# A nanobody on the W9 face of a helix-turn-helix regulator

The surface this nanobody covers is a helix bearing an exposed tryptophan, with lysines and acidic residues around it and a run of isoleucines in the nearby C-terminal tail. It belongs to a helix-turn-helix transcriptional regulator from Bacillaceae.

Target: MNLKCNLKWLIPKSGKNQNEIANQMGVSKQMFSNWVSGRNYMRVDKAYKLAKILNVKVDDLYEEIDITDISK

Starting nanobody: QVQLQESGGGLVQAGDSLRLSCAASGRLSSFKAVGWFRQAPGKEREFVAASLSKTLYADSVKGRFTISRNNAKNTVYLQMNSLKPEDTAVYYCVADSYYDEDGEPDVDDYDYWGQGTQVTVSS

The two are predicted to dock like this:
């Protein structure tokens, strides 16, 4: 299963600063940046904490990619 | 590589409506997320609207702006109603690629940005 991270849209929508969010999460700026870029997935406990900070559901943080269905 | 070109900007009066278009050179249906950002002179770029699996809007435009897309025409639209001088900015179309040119997922995800179109709302 391949997932696309939606943080690049959800963070600016929230109006919150990315570094401020990383501080609230208790993680390094680099670790948080790796989540945003999709280089790393966050653990499920971090995902729930971040969803609360952004006032979204965990399911909003990621979308499934279907690489075999590019015609749609 | 996808190229995006915005059009439909201009000078309008407060209360007017304007429809922005963004033409994509690649298949727009290959993008899960498309959206709009704007930047006023001397200010940071701000989020306006995005079409993901659901539609997202900045609070400042909710109820006045509508994002839509037509994948058959490879075009994204931003309908802007009840325009205010605060909406004056260069508007940028943005698309999120899930795939590189070879159809593989792009884990180092690039935003594709248009060159922008100026919207000026006079009071």
């Amino acid at each position: 299963m391949n997932l696309k991270c939606n943080l690049k849209w959800l963070i600016p929508k929230s109006g919150k600063n990315q570094n401020e969010i990383a501080n609230q999460m208790g993680v390094s700026k680099q670790m948080f940046s790796n989540w945003v870029s999709g280089r790393n997935y966050m653990r499920v406990d971090k995902a729930y904490k971040l969803a609360k900070i952004l006032n979204v559901k965990v399911d909003d943080l990621y979308e499934e990619i279907d690489i075999t269905d590019i015609s749609k | 590589q996808v190229q995006l070109q915005e059009s439909g900007g201009g000078l309008v009066q407060a209360g007017d409506s304007l429809r922005l278009s963004c033409a994509a050179s690649g298949r727009l249906s290959s993008f899960k997320a498309v959206g709009w950002f704007r930047q006023a002179p001397g200010k940071e770029r701000e989020f306006v609207a995005a079409s993901l699996s659901k539609t997202l809007y900045a609070d400042s435009v909710k109820g006045r702006f509508t994002i839509s897309r037509n994948n058959a025409k490879n075009t994204v639209y931003l309908q802007m109603n009840s325009l205010k001088p605060e909406d004056t900015a260069v508007y940028y179309c943005v698309a999120d690629s899930y795939y590189d040119e070879d159809g593989e997922p792009d884990v180092d995800d690039y935003d594709y940005w248009g060159q922008g179109t100026q919207v000026t709302v006079s009071s």

Numbering is sequential along each chain, with no antibody scheme. All structures and changes in binding described here are computed; none comes from a measurement.

At the start, the target's W9 lies against nanobody residues A33, F37, A50, L52, V94 and D96. Aspartates in CDR3 pair with the target's K4, K8 and R39, while the nanobody's Y98 and Y99 reach the tail. Each mutant is built on the best design so far and compared with it.

## The rim of the W9 site and the tail

With R27M+L52Y in the nanobody, predicted binding is essentially unchanged. M27 finds the target's K72, and Y52 covers the target's N6 and W9 much as leucine did. The nanobody shifts, however, losing the S53 backbone hydrogen bond to E63 and the grip of D96 on W9. Gains and losses may cancel, and the starting design stays.

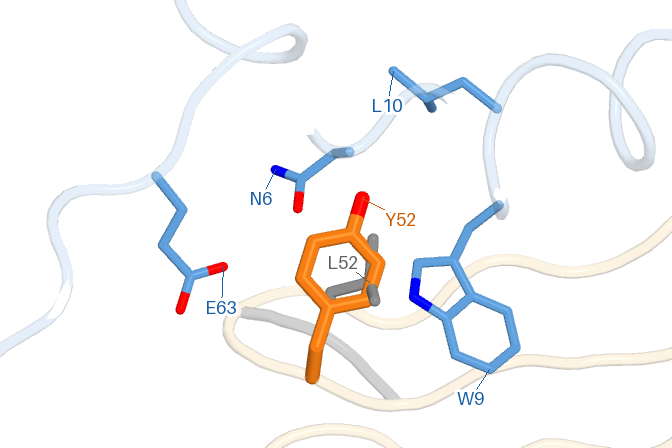
L52Y near the target's N6, W9 and E63, with the old side chain gray, the new one orange and target residues blue. The close-ups each come from a single predicted structure, whose polar contacts are dashed; the text counts only contacts that most of the models share.

K32Y+Y99F improves predicted binding and becomes the best design so far. The nanobody's K32 lay only against E63, whereas Y32 spreads across the target's K4, E63 and I65 and hydrogen bonds to N6. F99 keeps I67 and I70 but gives up I65. The S53 backbone bond to E63 and the D96 bond to W9 are lost. The broad, polar-tipped tyrosine is a plausible source of the gain, though the replacements are not separated.

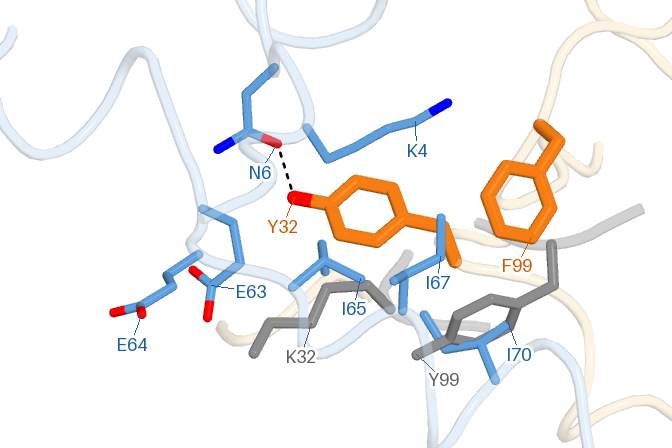
K32Y+Y99F with the target's K4, N6, E63, I65, I67 and I70.

Y32E+Y98R is predicted to destabilize the complex. E32 holds nothing consistently, perhaps because it brings a negative charge near the target's E63. R98 still lies along I65 but trades I70 for I67, which the nanobody's F99 loses. Both sites exchange a ring for a charge beside greasy target side chains, and neither change is kept.

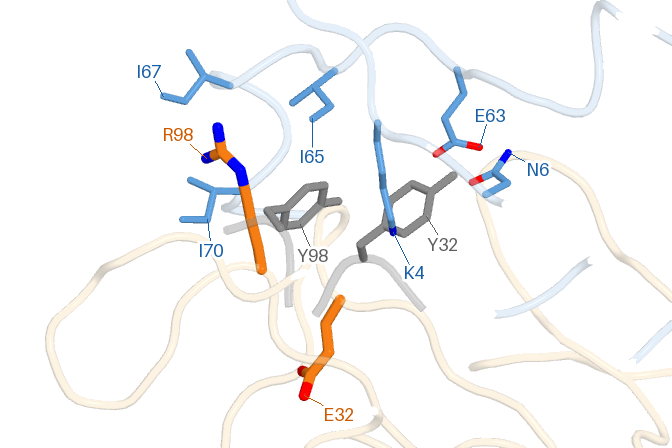
Y32E+Y98R with the target's K4, N6, E63 and tail isoleucines.

## CDR3 and the basic patch

Predicted binding is sharply reduced by D100N+G103T. The nanobody's D100 only grazed the target's S37, but G103 made a backbone hydrogen bond to R39; neither new residue keeps a contact. D109 gains a backbone bond to K8, while Y32 leaves I65 and F99 leaves I67. Glycine may allow a loop shape that other residues resist.

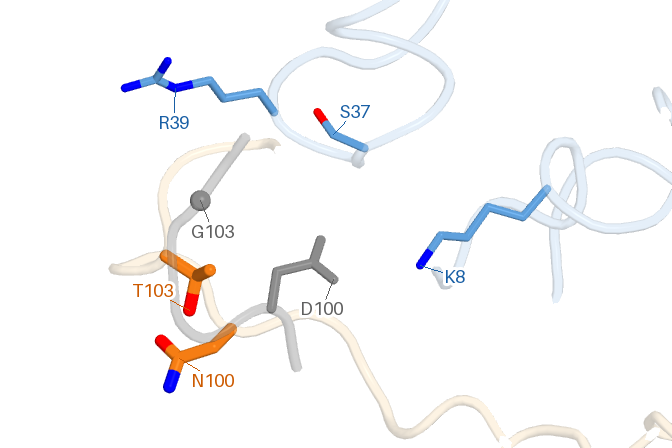
D100N+G103T with the target's K8, S37 and R39.

D96Y+D111S is also predicted to destabilize the complex strongly. Y96 still lies against the target's K8 and W9, but cannot make the aspartate's salt bridges to K4 and K8. S111 loses a faint contact with K8. The nanobody moves, and despite new contacts from S53 and Y98, Y32 lets go of N6, E63 and I65. Removing the carboxylate between the lysines is the likelier cause.

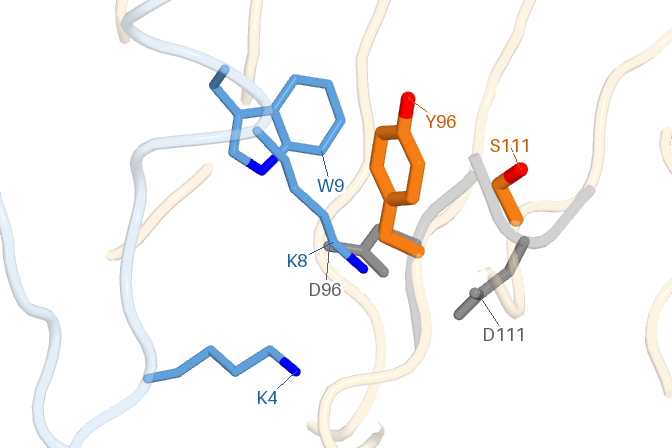
D96Y+D111S with the target's K4, K8 and W9.

For Y32Q+G103Y, predicted binding is greatly reduced, and no reliable docked arrangement emerges. The mutant removes both the ring that spanned the target's K4, E63 and I65 and the glycine that bonded to R39. Without a trustworthy model, the loss cannot be divided between them.

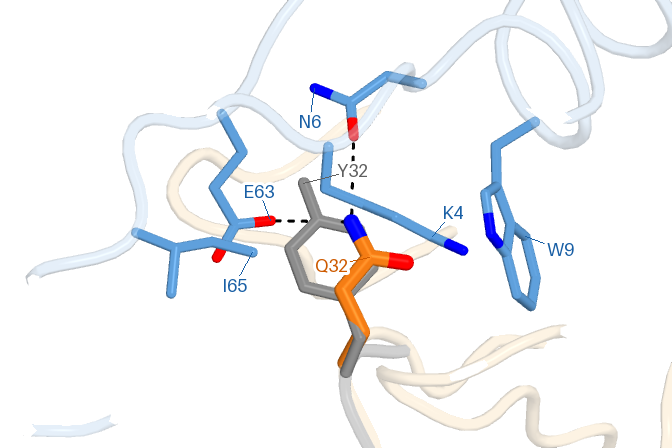
Y32Q with the target's K4, N6, W9, E63 and I65.

Y32K+D96T brings another large drop in predicted binding, again with no dependable placement. The starting design accommodated lysine at 32, so suspicion falls on the nanobody's T96, which cannot form salt bridges with the target's K4 and K8. Losing the tyrosine probably adds to the cost.

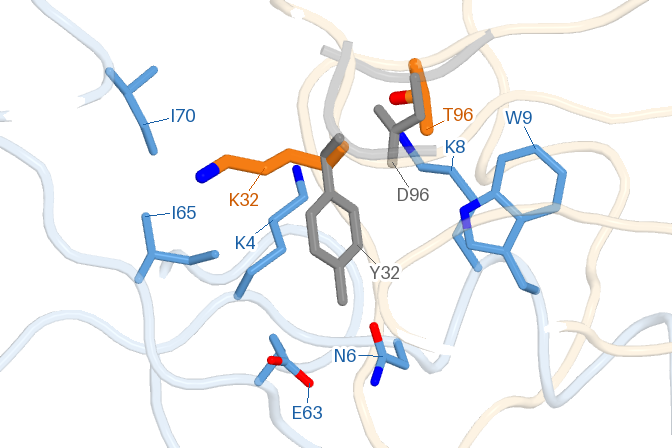
Y32K+D96T laid onto the earlier design's pose, with the target's K4, N6, K8, W9, E63 and I65.

G103D+V107A is predicted to destabilize the complex markedly. An aspartate might seem a natural partner for the target's R39, but D103 merely brushes it, and the backbone hydrogen bond is gone. A107 is too short to keep the valine's packing against Q18 and V36. The nanobody's Y32 also abandons N6, E63 and I65 for a hydrogen bond to W9, so the disturbance reaches beyond CDR3.

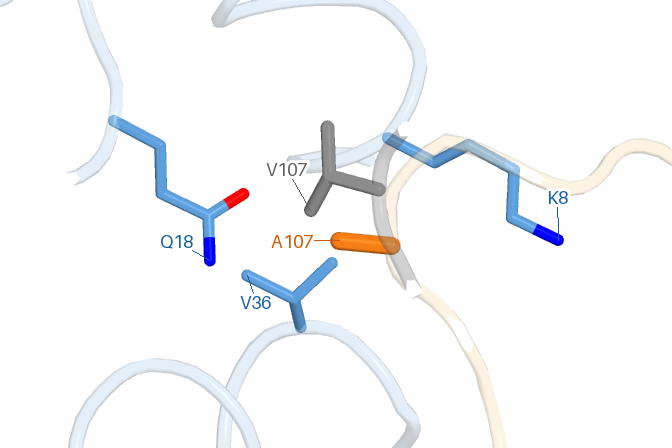
V107A with the target's K8, Q18 and V36.

## The W9 pocket and its neighboring loops

Predicted binding falls steeply with A50D+E104S, and the nanobody cannot be placed with confidence. Its A50 sat against the target's W9, whereas E104 had only a marginal contact with R39. Burying a carboxylate against the indole would be costly, making A50D the more likely culprit.

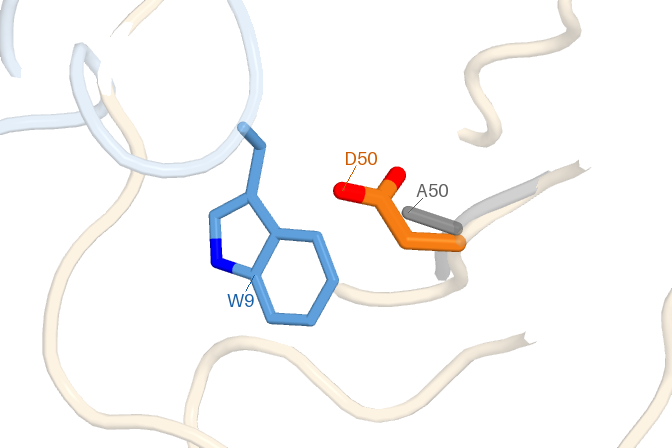
A50D laid onto the earlier design's pose, with the target's W9.

Y98F+D100E reduces predicted binding. The longer E100 reaches the target's K4 and forms a salt bridge, but the nanobody's D96 loses its own bridge to that lysine. F98 leaves I65 and I70 and only skims K4, while Y32 loses I65 and F37 loses W9. The new ion pair seems simply to replace an old one, at the expense of packing.

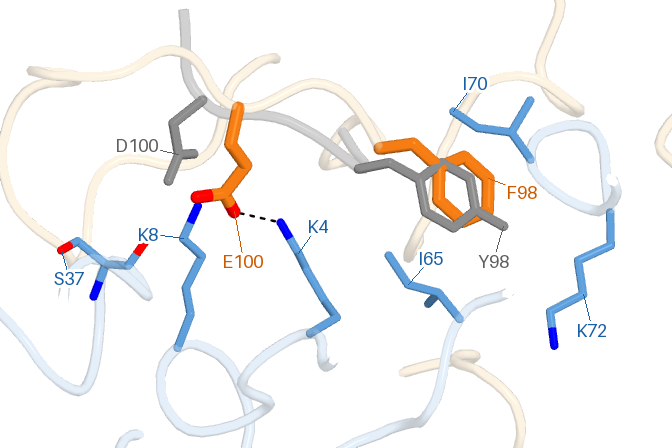
Y98F+D100E with the target's K4, K8, S37, I65 and I70.

A33G+D111L is predicted to stabilize the complex, and becomes the best design so far. The nanobody's D111 had only a slight contact with the target's K8; L111 settles against both K8 and W9. G33 touches W9 less than alanine did, yet D96 recovers its hydrogen bond to W9 and S53 now rests against E63. Leucine suits the indole and the lysine's aliphatic stem, and glycine may give the ring room to settle, but their shares are unknown.

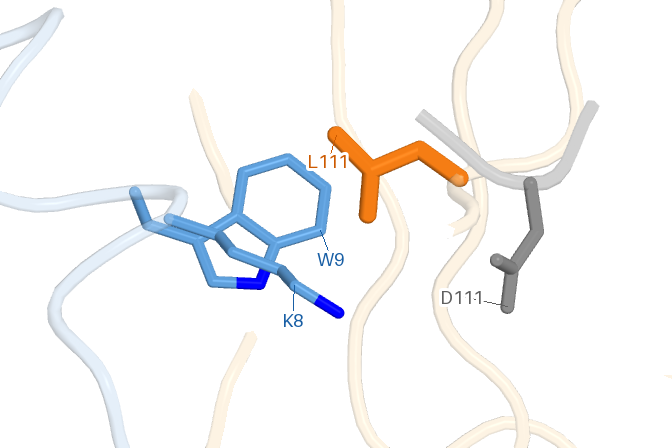
D111L with the target's K8 and W9.

With Y98T+V107I, predicted binding is reduced. The nanobody's Y98 spanned the target's I65 and I70, and the short threonine reaches only I65. Position 107 stays peripheral, with isoleucine just grazing S37. Thinner coverage of the tail is the simplest explanation.

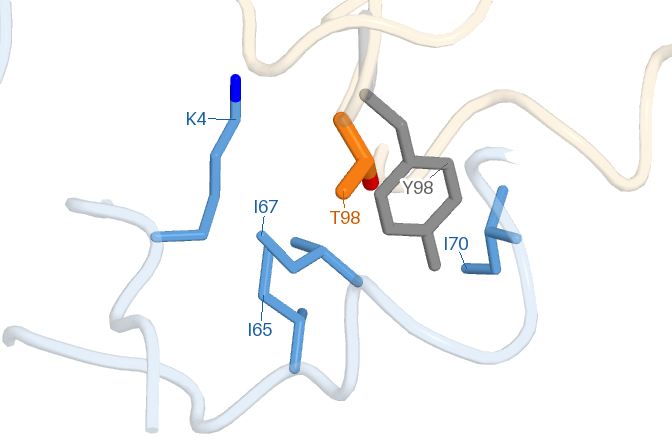
Y98T with the target's K4, I65, I67 and I70.

L52I+G103D lowers predicted binding considerably. I52 meets the target's W9 as leucine did, and position 103 has no lasting contact before or after. Yet the nanobody shifts, P105 leaves I67, and Y32 gains a hydrogen bond to E63. Contacts at the replaced positions do not explain the loss; an altered CDR3 conformation might.

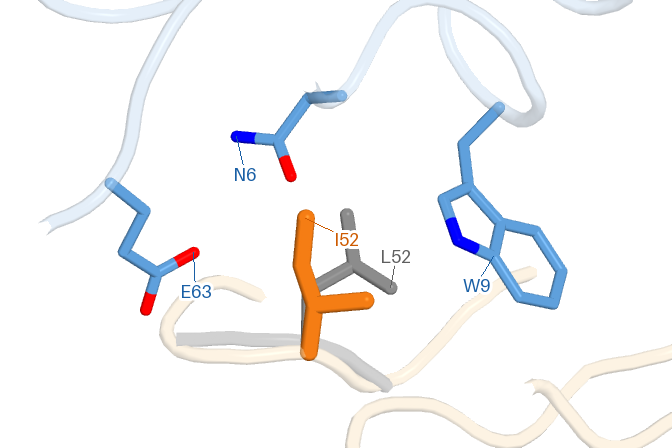
L52I with the target's N6, W9 and E63.

D96T+Y98F is predicted to destabilize the complex substantially. Here F98 retains the target's I65 and I70. T96 still touches W9, but lacks the aspartate's hydrogen bond to it and the salt bridge to K4. The nanobody's S97 loses its backbone bond to K4, and Y32 loses N6 and E63, although S53 regains its backbone bond to E63. D96 appears to organize its neighbors as well as supply charge.

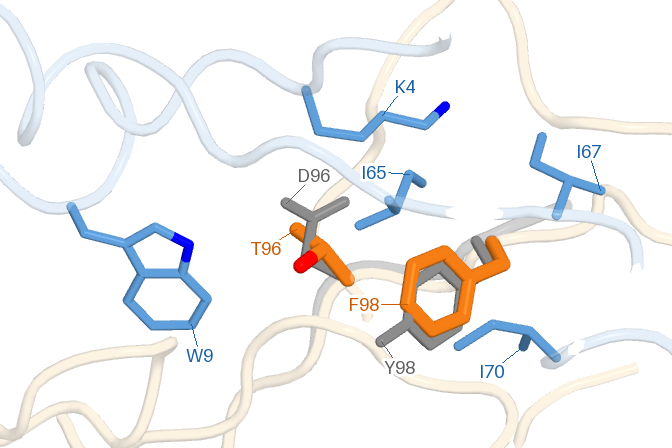
D96T+Y98F with the target's K4, W9, I65, I67 and I70.

L52I+Y110R leaves predicted binding about unchanged and is not adopted. I52 touches the target's N6 as well as W9, and neither residue at 110 engages the target consistently. Isoleucine thus looks acceptable at 52, which points to G103D as the source of the loss in L52I+G103D.

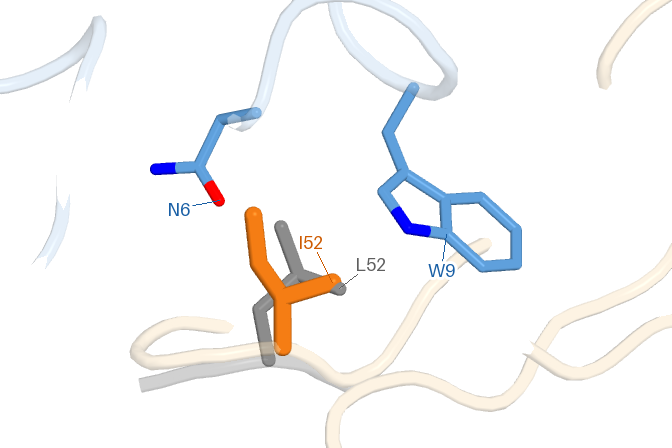
L52I with the target's N6 and W9.

Predicted binding is reduced by Y57R+S97N. Position 57 remains at the fringe of the target's K13, and N97 preserves the backbone hydrogen bond to K4. The nanobody's L56 gains L10 while P105 loses I67. These small differences give no clear account of the outcome.

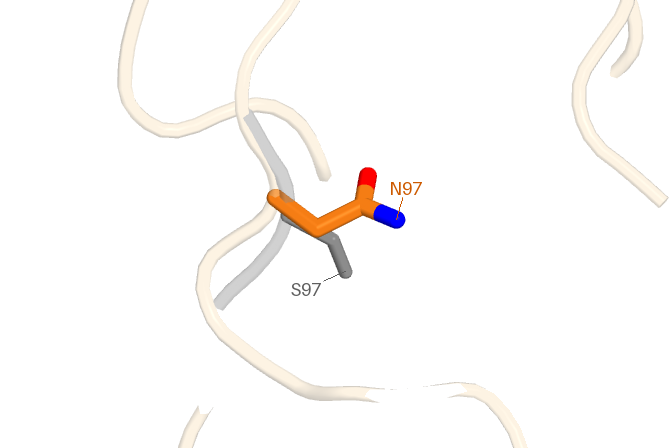
Close-up of S97N, with no target residue near enough to be drawn.

G33A+G35D greatly reduces predicted binding, leaving no credible docked model. Both nanobody glycines lay at the edge of the target's W9. Alanine at 33 was accommodated in earlier designs, so the stronger suspect is D35, which would put bulk and charge beside the indole.

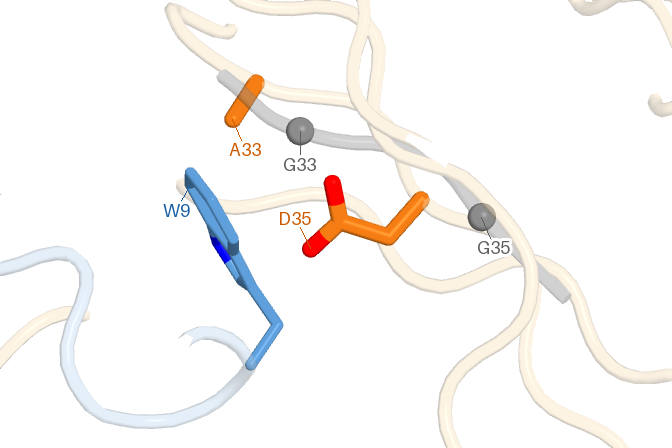
G33A+G35D with the target's W9.

G35P+F99I is predicted to destabilize the complex severely, and its placement too is unresolved. Proline at 35 removes a backbone NH and could distort the nanobody strand beside the target's W9. I99 removes the ring that covered I67 and I70. Either could contribute.

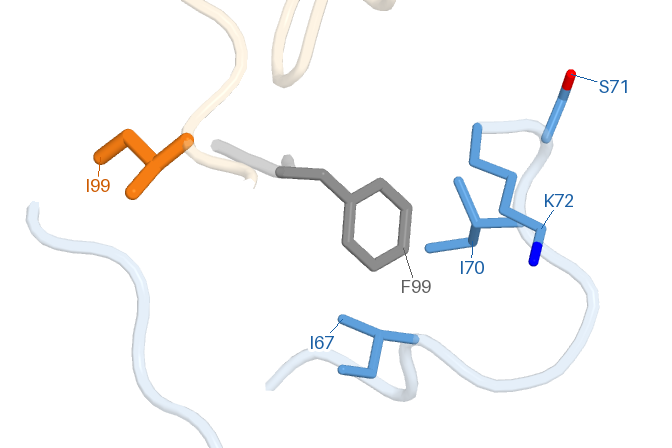
F99I laid onto the earlier design's pose, with the target's I67, I70, S71 and K72.

## The assembled interface

The best design overall carries K32Y+A33G+Y99F+D111L. Its predicted binding is much improved over the start, though the modelled interface is only moderately confident.

Final nanobody: QVQLQESGGGLVQAGDSLRLSCAASGRLSSFYGVGWFRQAPGKEREFVAASLSKTLYADSVKGRFTISRNNAKNTVYLQMNSLKPEDTAVYYCVADSYFDEDGEPDVDDYLYWGQGTQVTVSS

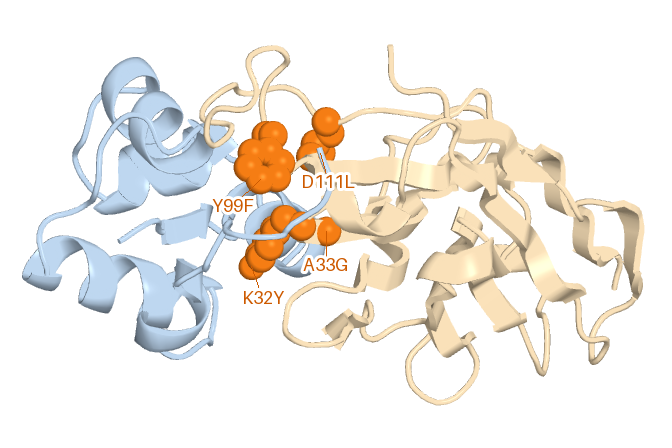
The final complex, with the target pale blue, the nanobody pale orange and side chains that differ from the start as orange spheres.

## What this target wants

The predictions favor a largely nonpolar pocket for the target's W9, lined by the nanobody's F37, A50, L52, V94 and L111, with glycines at 33 and 35. Position 52 appears to accept leucine, isoleucine or tyrosine. Mutants with aspartate at 35 or 50, or proline at 35, all fare badly.

At the rim, they favor aspartate at 96, placed to pair with the target's K4 and hydrogen bond to W9, and tyrosine at 32, spanning K4, N6, E63 and I65. The nanobody's S53, K54 and D109 supply further polar contacts with E63, D60 and R39. For the tail isoleucines, the favored arrangement is tyrosine at 98 and phenylalanine at 99.

Replacements of Y32, D96, Y98 or G103 are best avoided, since every mutant containing one has reduced predicted binding, even where G103 has no steady partner. Because all replacements come in pairs, these preferences at single positions remain inferences.